# A nanobody interface on a Chloroflexota caspase domain protein

An arginine in a loop of the target stood out at this site, meeting a tryptophan, an aspartate and the backbone of the starting nanobody at once. The target was a peptidase C14 caspase domain-containing protein from unclassified Chloroflexota. However plausible, the structures and binding effects described here were all computed, not measured.

Target sequence: MVTEKRFALFIATSEYKGSKFKSLPSSVNDVERLGRVLKDPNIDGFMSVKTVANRPTNTVCKAISQFIEDKKQSDVLLVYYSGHGVLDSDGSLCLPLRDTEKRYLSATALEAEFITREMDKKDWDVWC

Starting nanobody sequence: EVQLVESGGGLVQAGGSLRLSCVASGITVSDNSLAWYRQPPGNERDWVATIYDDGTYDADSVKGRFTVSRDNAKNTLYLQMNSLEPEDTATYYCWDPNNFIWGQGTLVTVSS

Predicted starting complex, target first:
């Protein structure tokens, strides 16, 4: 008997404002293929998969925080990103989104470390 | 079971207008995000527009010309296409990104 529940949040960006990042029309195919596998009860049986596609950075950051906040420590959470990845001047991975400005990368992109920090907050709240 | 059924495609001259419909069943349009994609002949599916609970978002190539709306009483998503150009020729699909369901598509052909 499985006592854990499994949830996924997909973040996909196929089109970028302006012309600084090349469009990725195949991103919807990646989301579709993975989403169908995750929801297959014979493979992983995820209870829900939610997708935020072609949304601004602040909206995506809020979606990540909300996704993690309402889950239990016993739940299995997957955050999946389909889009460009860019290293900033410090070597940190940034994930450009719909409204990311390449000139202001650190201020307008999703930092990969933001995702890990949000996931880690849930673990530190529980000592047992 | 979630089903999406598109209609309203056809042949139209450049500069013309069409309205596409996507009738949903198994989900409530007002409670879900739904999107329009299009696949030009011989090409990949391209994002056109998405409706969320806080508004609509559209690709730069269609901004100002296409409008997404919904009629919750009919559980239907619409795509109003104005100022059509030959480059808009494609099969248009309705997409449920949370259940990973495509409609069957409706063909729009824009002649010069």
């Amino acid at each position: 008997m499985v006592t854990e529940k499994r949830f996924a949040l997909f973040i996909a960006t196929s089109e970028y404002k302006g012309s600084k990042f090349k469009s990725l029309p195949s991103s919807v195919n990646d989301v579709e293929r993975l989403g169908r596998v995750l929801k297959d009860p014979n493979i992983d049986g995820f209870m829900s998969v939610k997708t935020v596609a072609n949304r601004p950075t602040n909206t995506v950051c809020k979606a990540i925080s909300q996704f993690i906040e309402d889950k239990k420590q016993s739940d299995v959470l997957l955050v999946y990103y389909s889009g460009h990845g860019v290293l900033d001047s410090d070597g940190s991975l940034c994930l450009p989104l719909r409204d990311t400005e390449k000139r202001y990368l650190s201020a307008t992109a999703l930092e990969a470390e933001f995702i890990t920090r949000e996931m880690d907050k849930k673990d530190w709240d529980v000592w047992c | 079971e979630v089903q999406l059924v598109e209609s309203g495609g056809g042949l139209v001259q450049a500069g013309g207008s069409l309205r596409l419909s996507c009738v949903a069943s198994g989900i409530t349009v007002s409670d879900n995000s739904l999107a329009w994609y299009r696949q030009p002949p011989g090409n990949e599916r391209d994002w056109v527009a998405t409706i969320y609970d806080d508004g609509t978002y559209d690709a730069d190539s269609v901004k100002g010309r296409f409008t997404v709306s919904r009629d919750n009483a009919k559980n239907t998503l619409y795509l109003q296409m104005n100022s059509l150009e030959p480059e808009d020729t494609a099969t248009y699909y309705c997409w449920d990104p949370n259940n990973f369901i495509w409609g069957q598509g409706t063909l729009v052909t824009v002649s010069s």

Numbering runs sequentially along each chain and follows no antibody scheme. The arginine, target R98, lay with target E15 and R55 opposite the binder's CDR2 and nearby framework, while CDR3 met a helix and strands of the target. Each variant was made from, and compared with, the best design up to that point, called the working design.

## 1. N to D at position 98

The predicted verdict on N to D at position 98 was a greatly impaired binder. In CDR3, N98 had rested against target K50 and hydrogen bonded to the backbone of target T51. Aspartate kept both contacts and added a salt bridge to K50, so the contacts did not explain the loss.

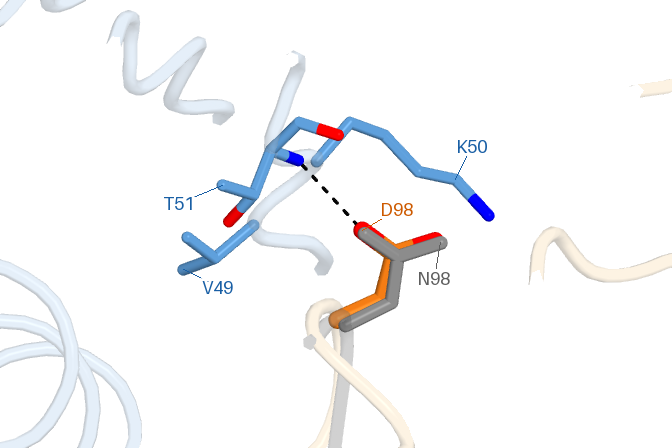
N to D at position 98, with the old side chain in gray, the new in orange, and target V49, K50 and T51 in blue. Throughout, dashed lines are the polar contacts of just the one model drawn; some don't hold up in repeat predictions, and the text doesn't count them.

## 2. D to E at position 54

The takeaway for D to E at position 54 was that predicted binding deteriorated sharply. D54, in CDR2, had formed a salt bridge with target R55, whereas the variant could not be placed reliably on the target. Glutamate keeps the charge but adds a methylene, suggesting that reach mattered here.

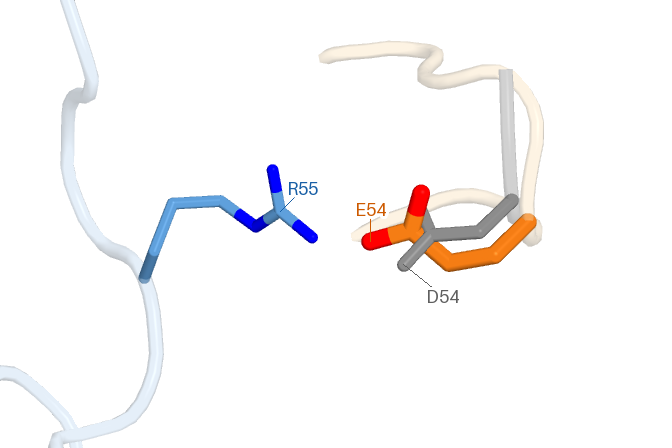
D to E at position 54, laid onto the earlier design's pose beside target R55.

## 3. N to Q at position 99

Introduced into CDR3, N to Q at position 99 was a major setback for modelled binding. N99 had hydrogen bonded to target K39. Glutamine offers the same amide on a longer chain, yet no dependable complex emerged, perhaps because the amide no longer sat where the lysine could use it.

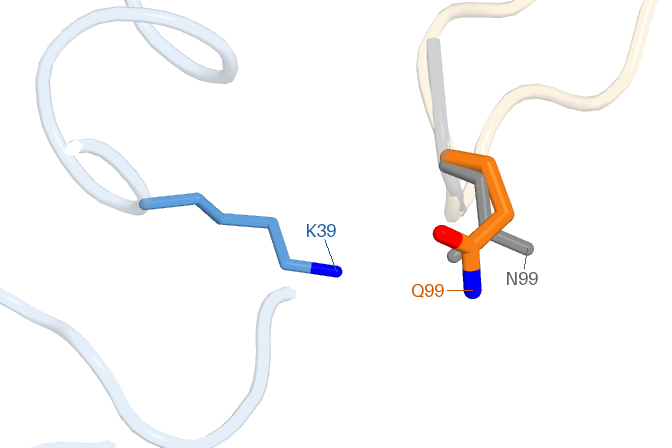
N to Q at position 99, superposed on the earlier design's pose near target K39.

## 4. A to D at position 59

The outcome of A to D at position 59 was a large predicted loss of engagement. This CDR2 alanine had only grazed target E15 and R98, and the variant's placement was uncertain. Repulsion from E15 may have outweighed any attraction to the arginine.

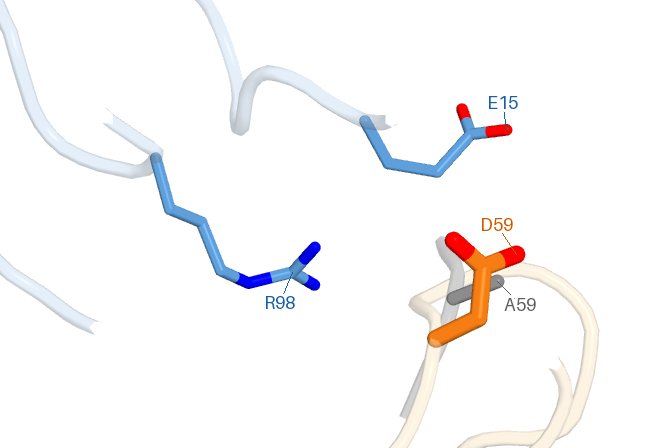
A to D at position 59, with target E15 and R98.

## 5. A to V at position 59

With A to V at position 59, binding was expected to go up. Where alanine had scarcely reached target E15 and R98, valine settled against E15. Its small, branched side chain probably filled spare room without bringing a charge near the glutamate. This variant became the working design.

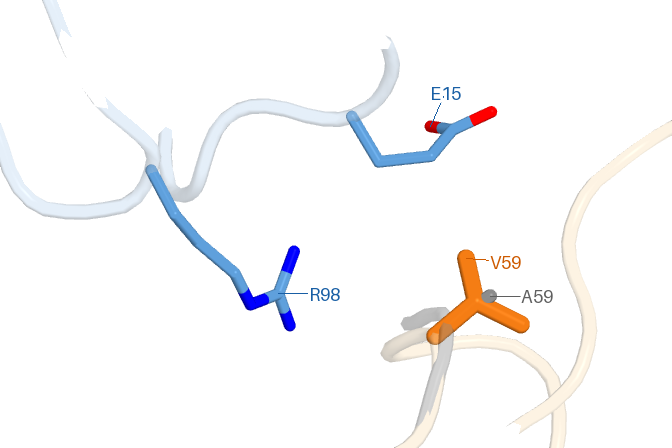
A to V at position 59, with target E15 and R98.

## 6. Y to F at position 57

In brief, Y to F at position 57 was predicted to be much worse. In the working design, this CDR2 tyrosine lay against target R55 and hydrogen bonded to it. Phenylalanine lacks the hydroxyl, and the variant found no convincing orientation, which suggested that a polar contact mattered here.

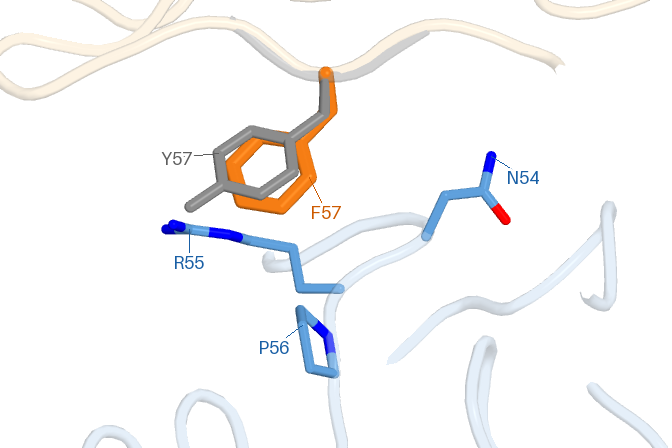
Y to F at position 57, laid onto the earlier design's pose with target N54, R55 and P56.

## 7. F to Y at position 100

For F to Y at position 100, the computed verdict was a severely impaired binder. F100 of CDR3 had nestled among target F10, V31, G35, K39 and V49, its backbone hydrogen bonded to target R36. The variant gave no trustworthy complex, possibly because this largely nonpolar pocket accommodated a hydroxyl poorly.

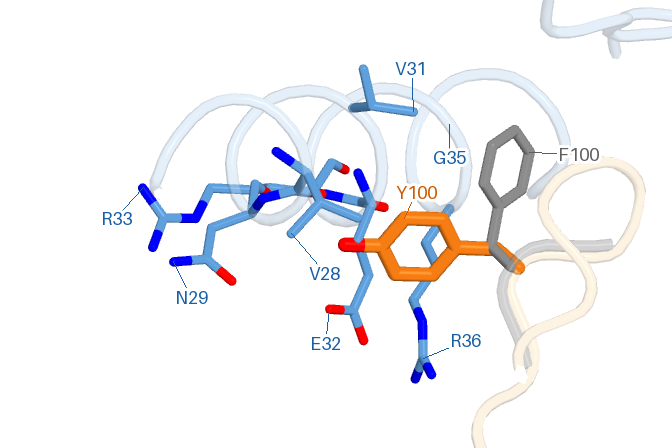
F to Y at position 100, superposed on the earlier design's pose near target V31, E32, G35 and R36.

## 8. N to D at position 99

Predicted binding deteriorated steeply with N to D at position 99. Aspartate might in principle have turned the hydrogen bond with target K39 into a salt bridge, but the binding arrangement was left unresolved. Together with the glutamine result, this suggested a need for a side chain both short and neutral.

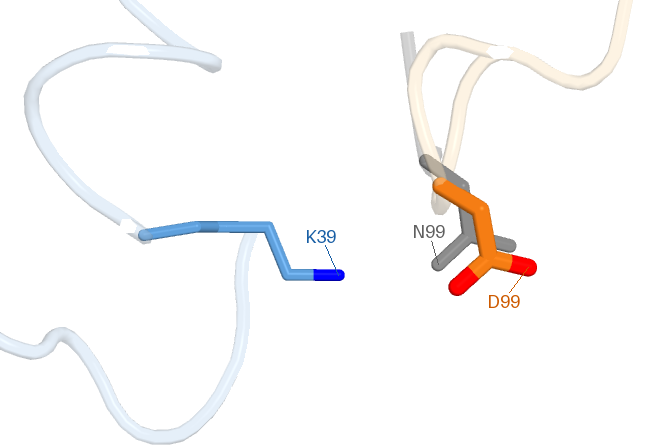
N to D at position 99, with target K39.

## 9. F to H at position 100

Introduced into the working design, F to H at position 100 was a large setback for predicted binding. Phenylalanine had occupied the pocket around target F10, V31 and V49, while the variant could not be positioned with confidence. The smaller, more polar imidazole was probably a poor match for those walls.

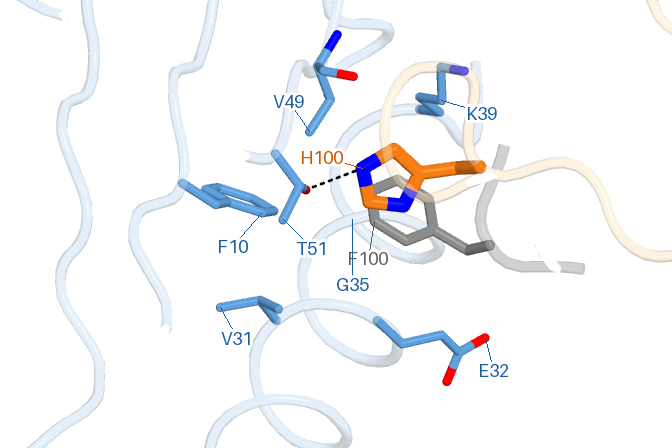
F to H at position 100, among target F10, V31, G35, K39 and V49.

## 10. Y to D at position 57

The outcome of Y to D at position 57 was an improvement in predicted engagement. The tyrosine's contacts with target R55 gave way to a salt bridge with target R98. Elsewhere, binder Y52 gained a hydrogen bond to the backbone of target N54, although binder D60 lost a salt bridge with target K17 and binder K63 came near the like charge of target R98.

Read alongside the phenylalanine variant, this suggested that a polar link to an arginine mattered more than an aromatic ring. D57 joined V59 in the working design.

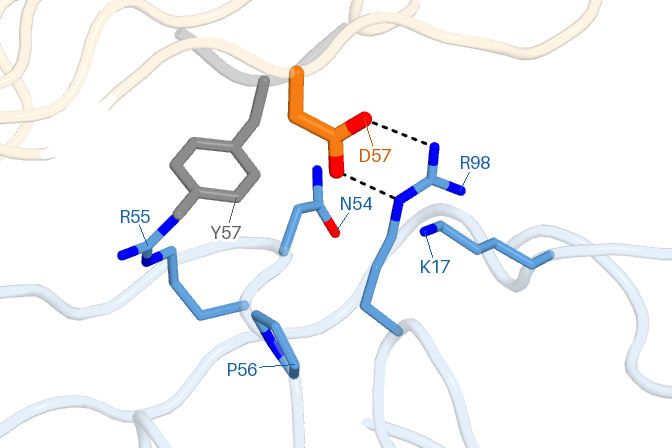
Y to D at position 57, with target K17, N54, R55, P56 and R98.

## 11. V to Y at position 59

With V to Y at position 59, binding was expected to fall a long way. Valine had fitted against target E15, but the tyrosine variant had no reliable placement. The space that accepted valine was probably too small for an aromatic ring.

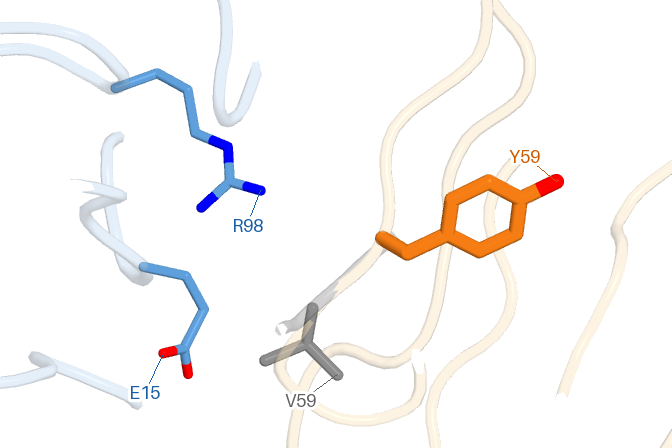
V to Y at position 59, with target E15 and R98.

## 12. F to Y at position 100

In short, F to Y at position 100, now alongside D57 and V59, was predicted to be far worse. Tyrosine still touched target F10, E32, G35 and V49, and it hydrogen bonded to target T51 and the backbone of target V31. However, it lost phenylalanine's packing against target V31 and K39 and the backbone bond to target R36.

Binder Y52 and P97 also lost their hydrogen bonds to target A53 and T51, respectively, and binder W102 left target V28. Satisfying the hydroxyl apparently disturbed the surrounding fit.

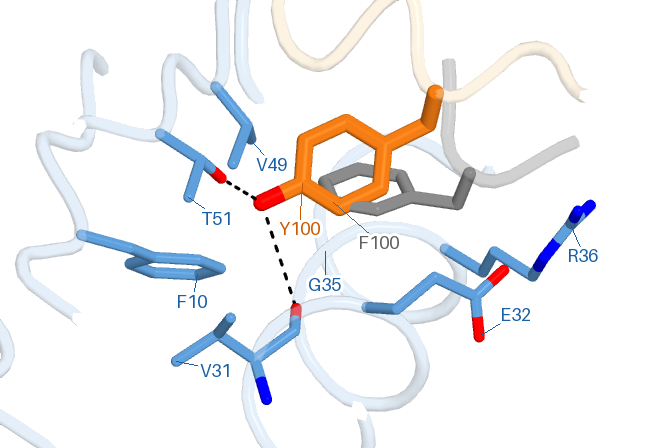
F to Y at position 100, among target F10, V31, E32, G35, R36, V49 and T51.

## 13. N to T at position 98

The modelled verdict on N to T at position 98 was a markedly impaired binder. Asparagine had contacted target K50 and T51 and, in this working design, made a backbone hydrogen bond to target K39. Threonine merely brushed target K39 and V49. Binder Y52, W95 and F100 also lost their respective interactions with target A53, E32 and V31. The shorter, branched side chain seemingly could not replace the amide at the strand.

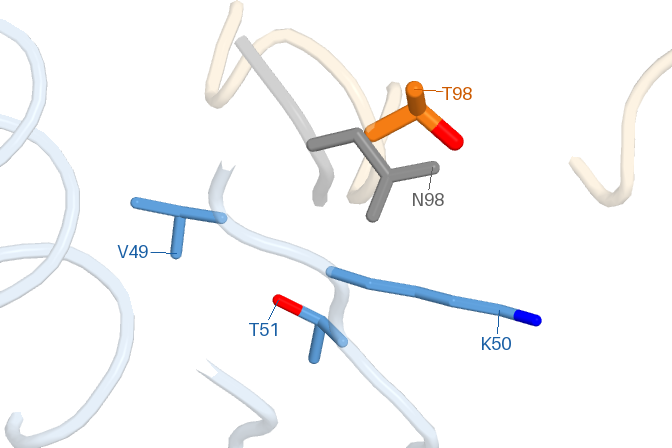
N to T at position 98, with target V49, K50 and T51.

## 14. N to D at position 98

When N to D at position 98 was repeated in the newer working design, predicted binding deteriorated greatly. Aspartate preserved the contacts with target K39, K50 and T51 and added a salt bridge to K50. Binder W102 gained packing against target E32 as binder W95 lost it, and binder Y52 lost its bond to target N54. The cost of partly burying a charge may have exceeded the value of the bridge.

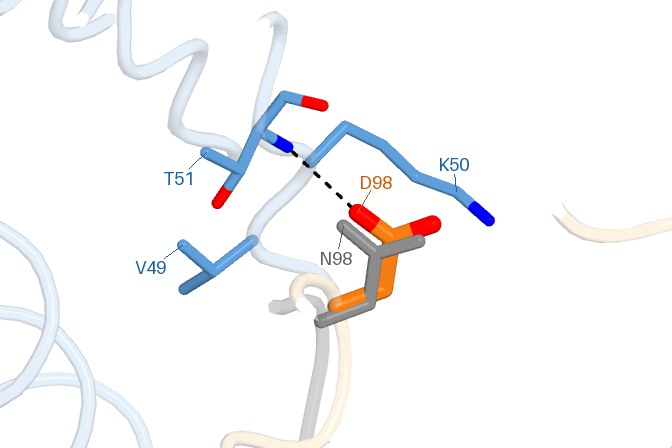
N to D at position 98, with target V49, K50 and T51.

## 15. P to I at position 97

Introduced into CDR3, P to I at position 97 was a severe setback for computed binding. Like proline, isoleucine lay against target T51 and bonded to it through its own backbone. The losses appeared in CDR2, where Y52 no longer hydrogen bonded to target A53 and N54, and D54 lost its salt bridge with target R55. Proline's rigidity may have helped both loops seat together.

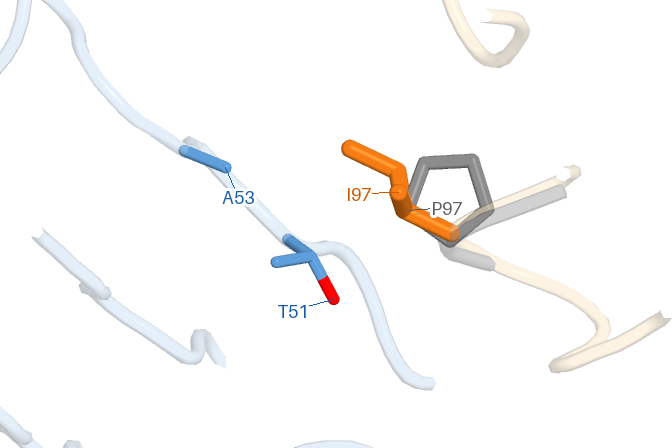
P to I at position 97, with target T51 and A53.

## 16. N to E at position 98

The outcome of N to E at position 98 was a heavy loss of predicted engagement. Glutamate stayed against target K50 and formed a salt bridge with it, but the hydrogen bonds to target K39 and T51 disappeared. Among other shifts, binder E44 gained a bond to the backbone of target S26, while binder Y52 lost its bond to target N54. As with aspartate, pairing with the lysine seemed a poor trade for the neutral amide.

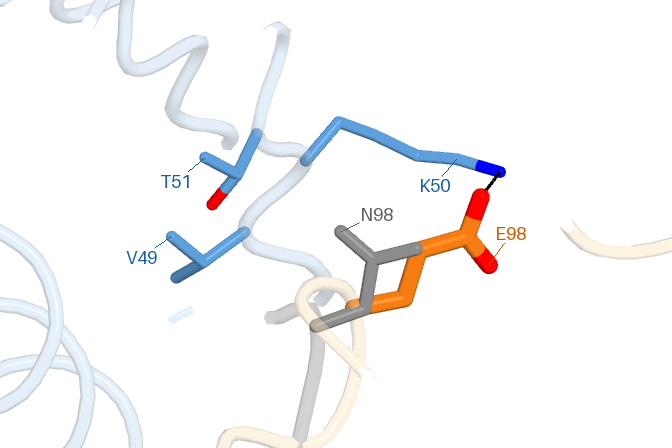
N to E at position 98, with target V49, K50 and T51.

## The final design and the target's preferences

The best design carried A to V at position 59 and Y to D at position 57. It was predicted to bind far better than the starting nanobody, and its interface was modelled with confidence.

Final sequence: EVQLVESGGGLVQAGGSLRLSCVASGITVSDNSLAWYRQPPGNERDWVATIYDDGTDDVDSVKGRFTVSRDNAKNTLYLQMNSLEPEDTATYYCWDPNNFIWGQGTLVTVSS

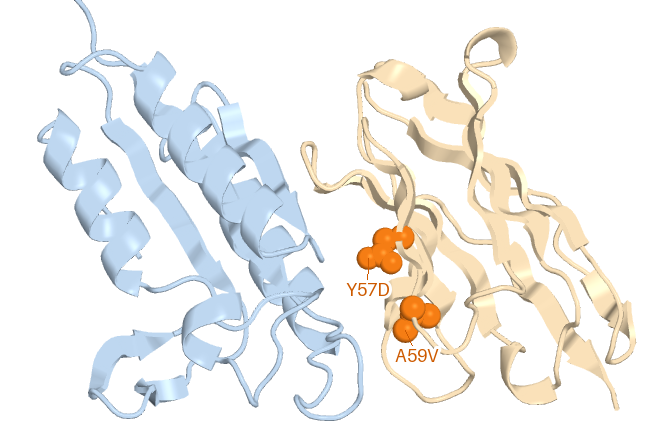
The whole final complex, with the target in pale blue, the binder in pale orange and the mutated side chains, D57 and V59, as orange spheres.

In CDR2, the predictions favored short acidic side chains facing the target's arginines, with D54 opposite target R55 and D57 opposite target R98, and a compact nonpolar V59 against target E15. In CDR3, they favored F100 in the pocket around target F10, a rigid P97 beside target T51, and neutral asparagines at positions 98 and 99. Binder Y37, W47, Y52, W95 and W102 supplied further aromatic contacts but were never varied.

The predictions disfavored polar rings at position 100, longer side chains at 54 and 99, phenylalanine at 57, isoleucine at 97, threonine at 98, and an acid or a large ring at 59. Opposite charge alone was a poor guide: acids placed near target K39 and K50 lowered predicted binding, even where a salt bridge formed.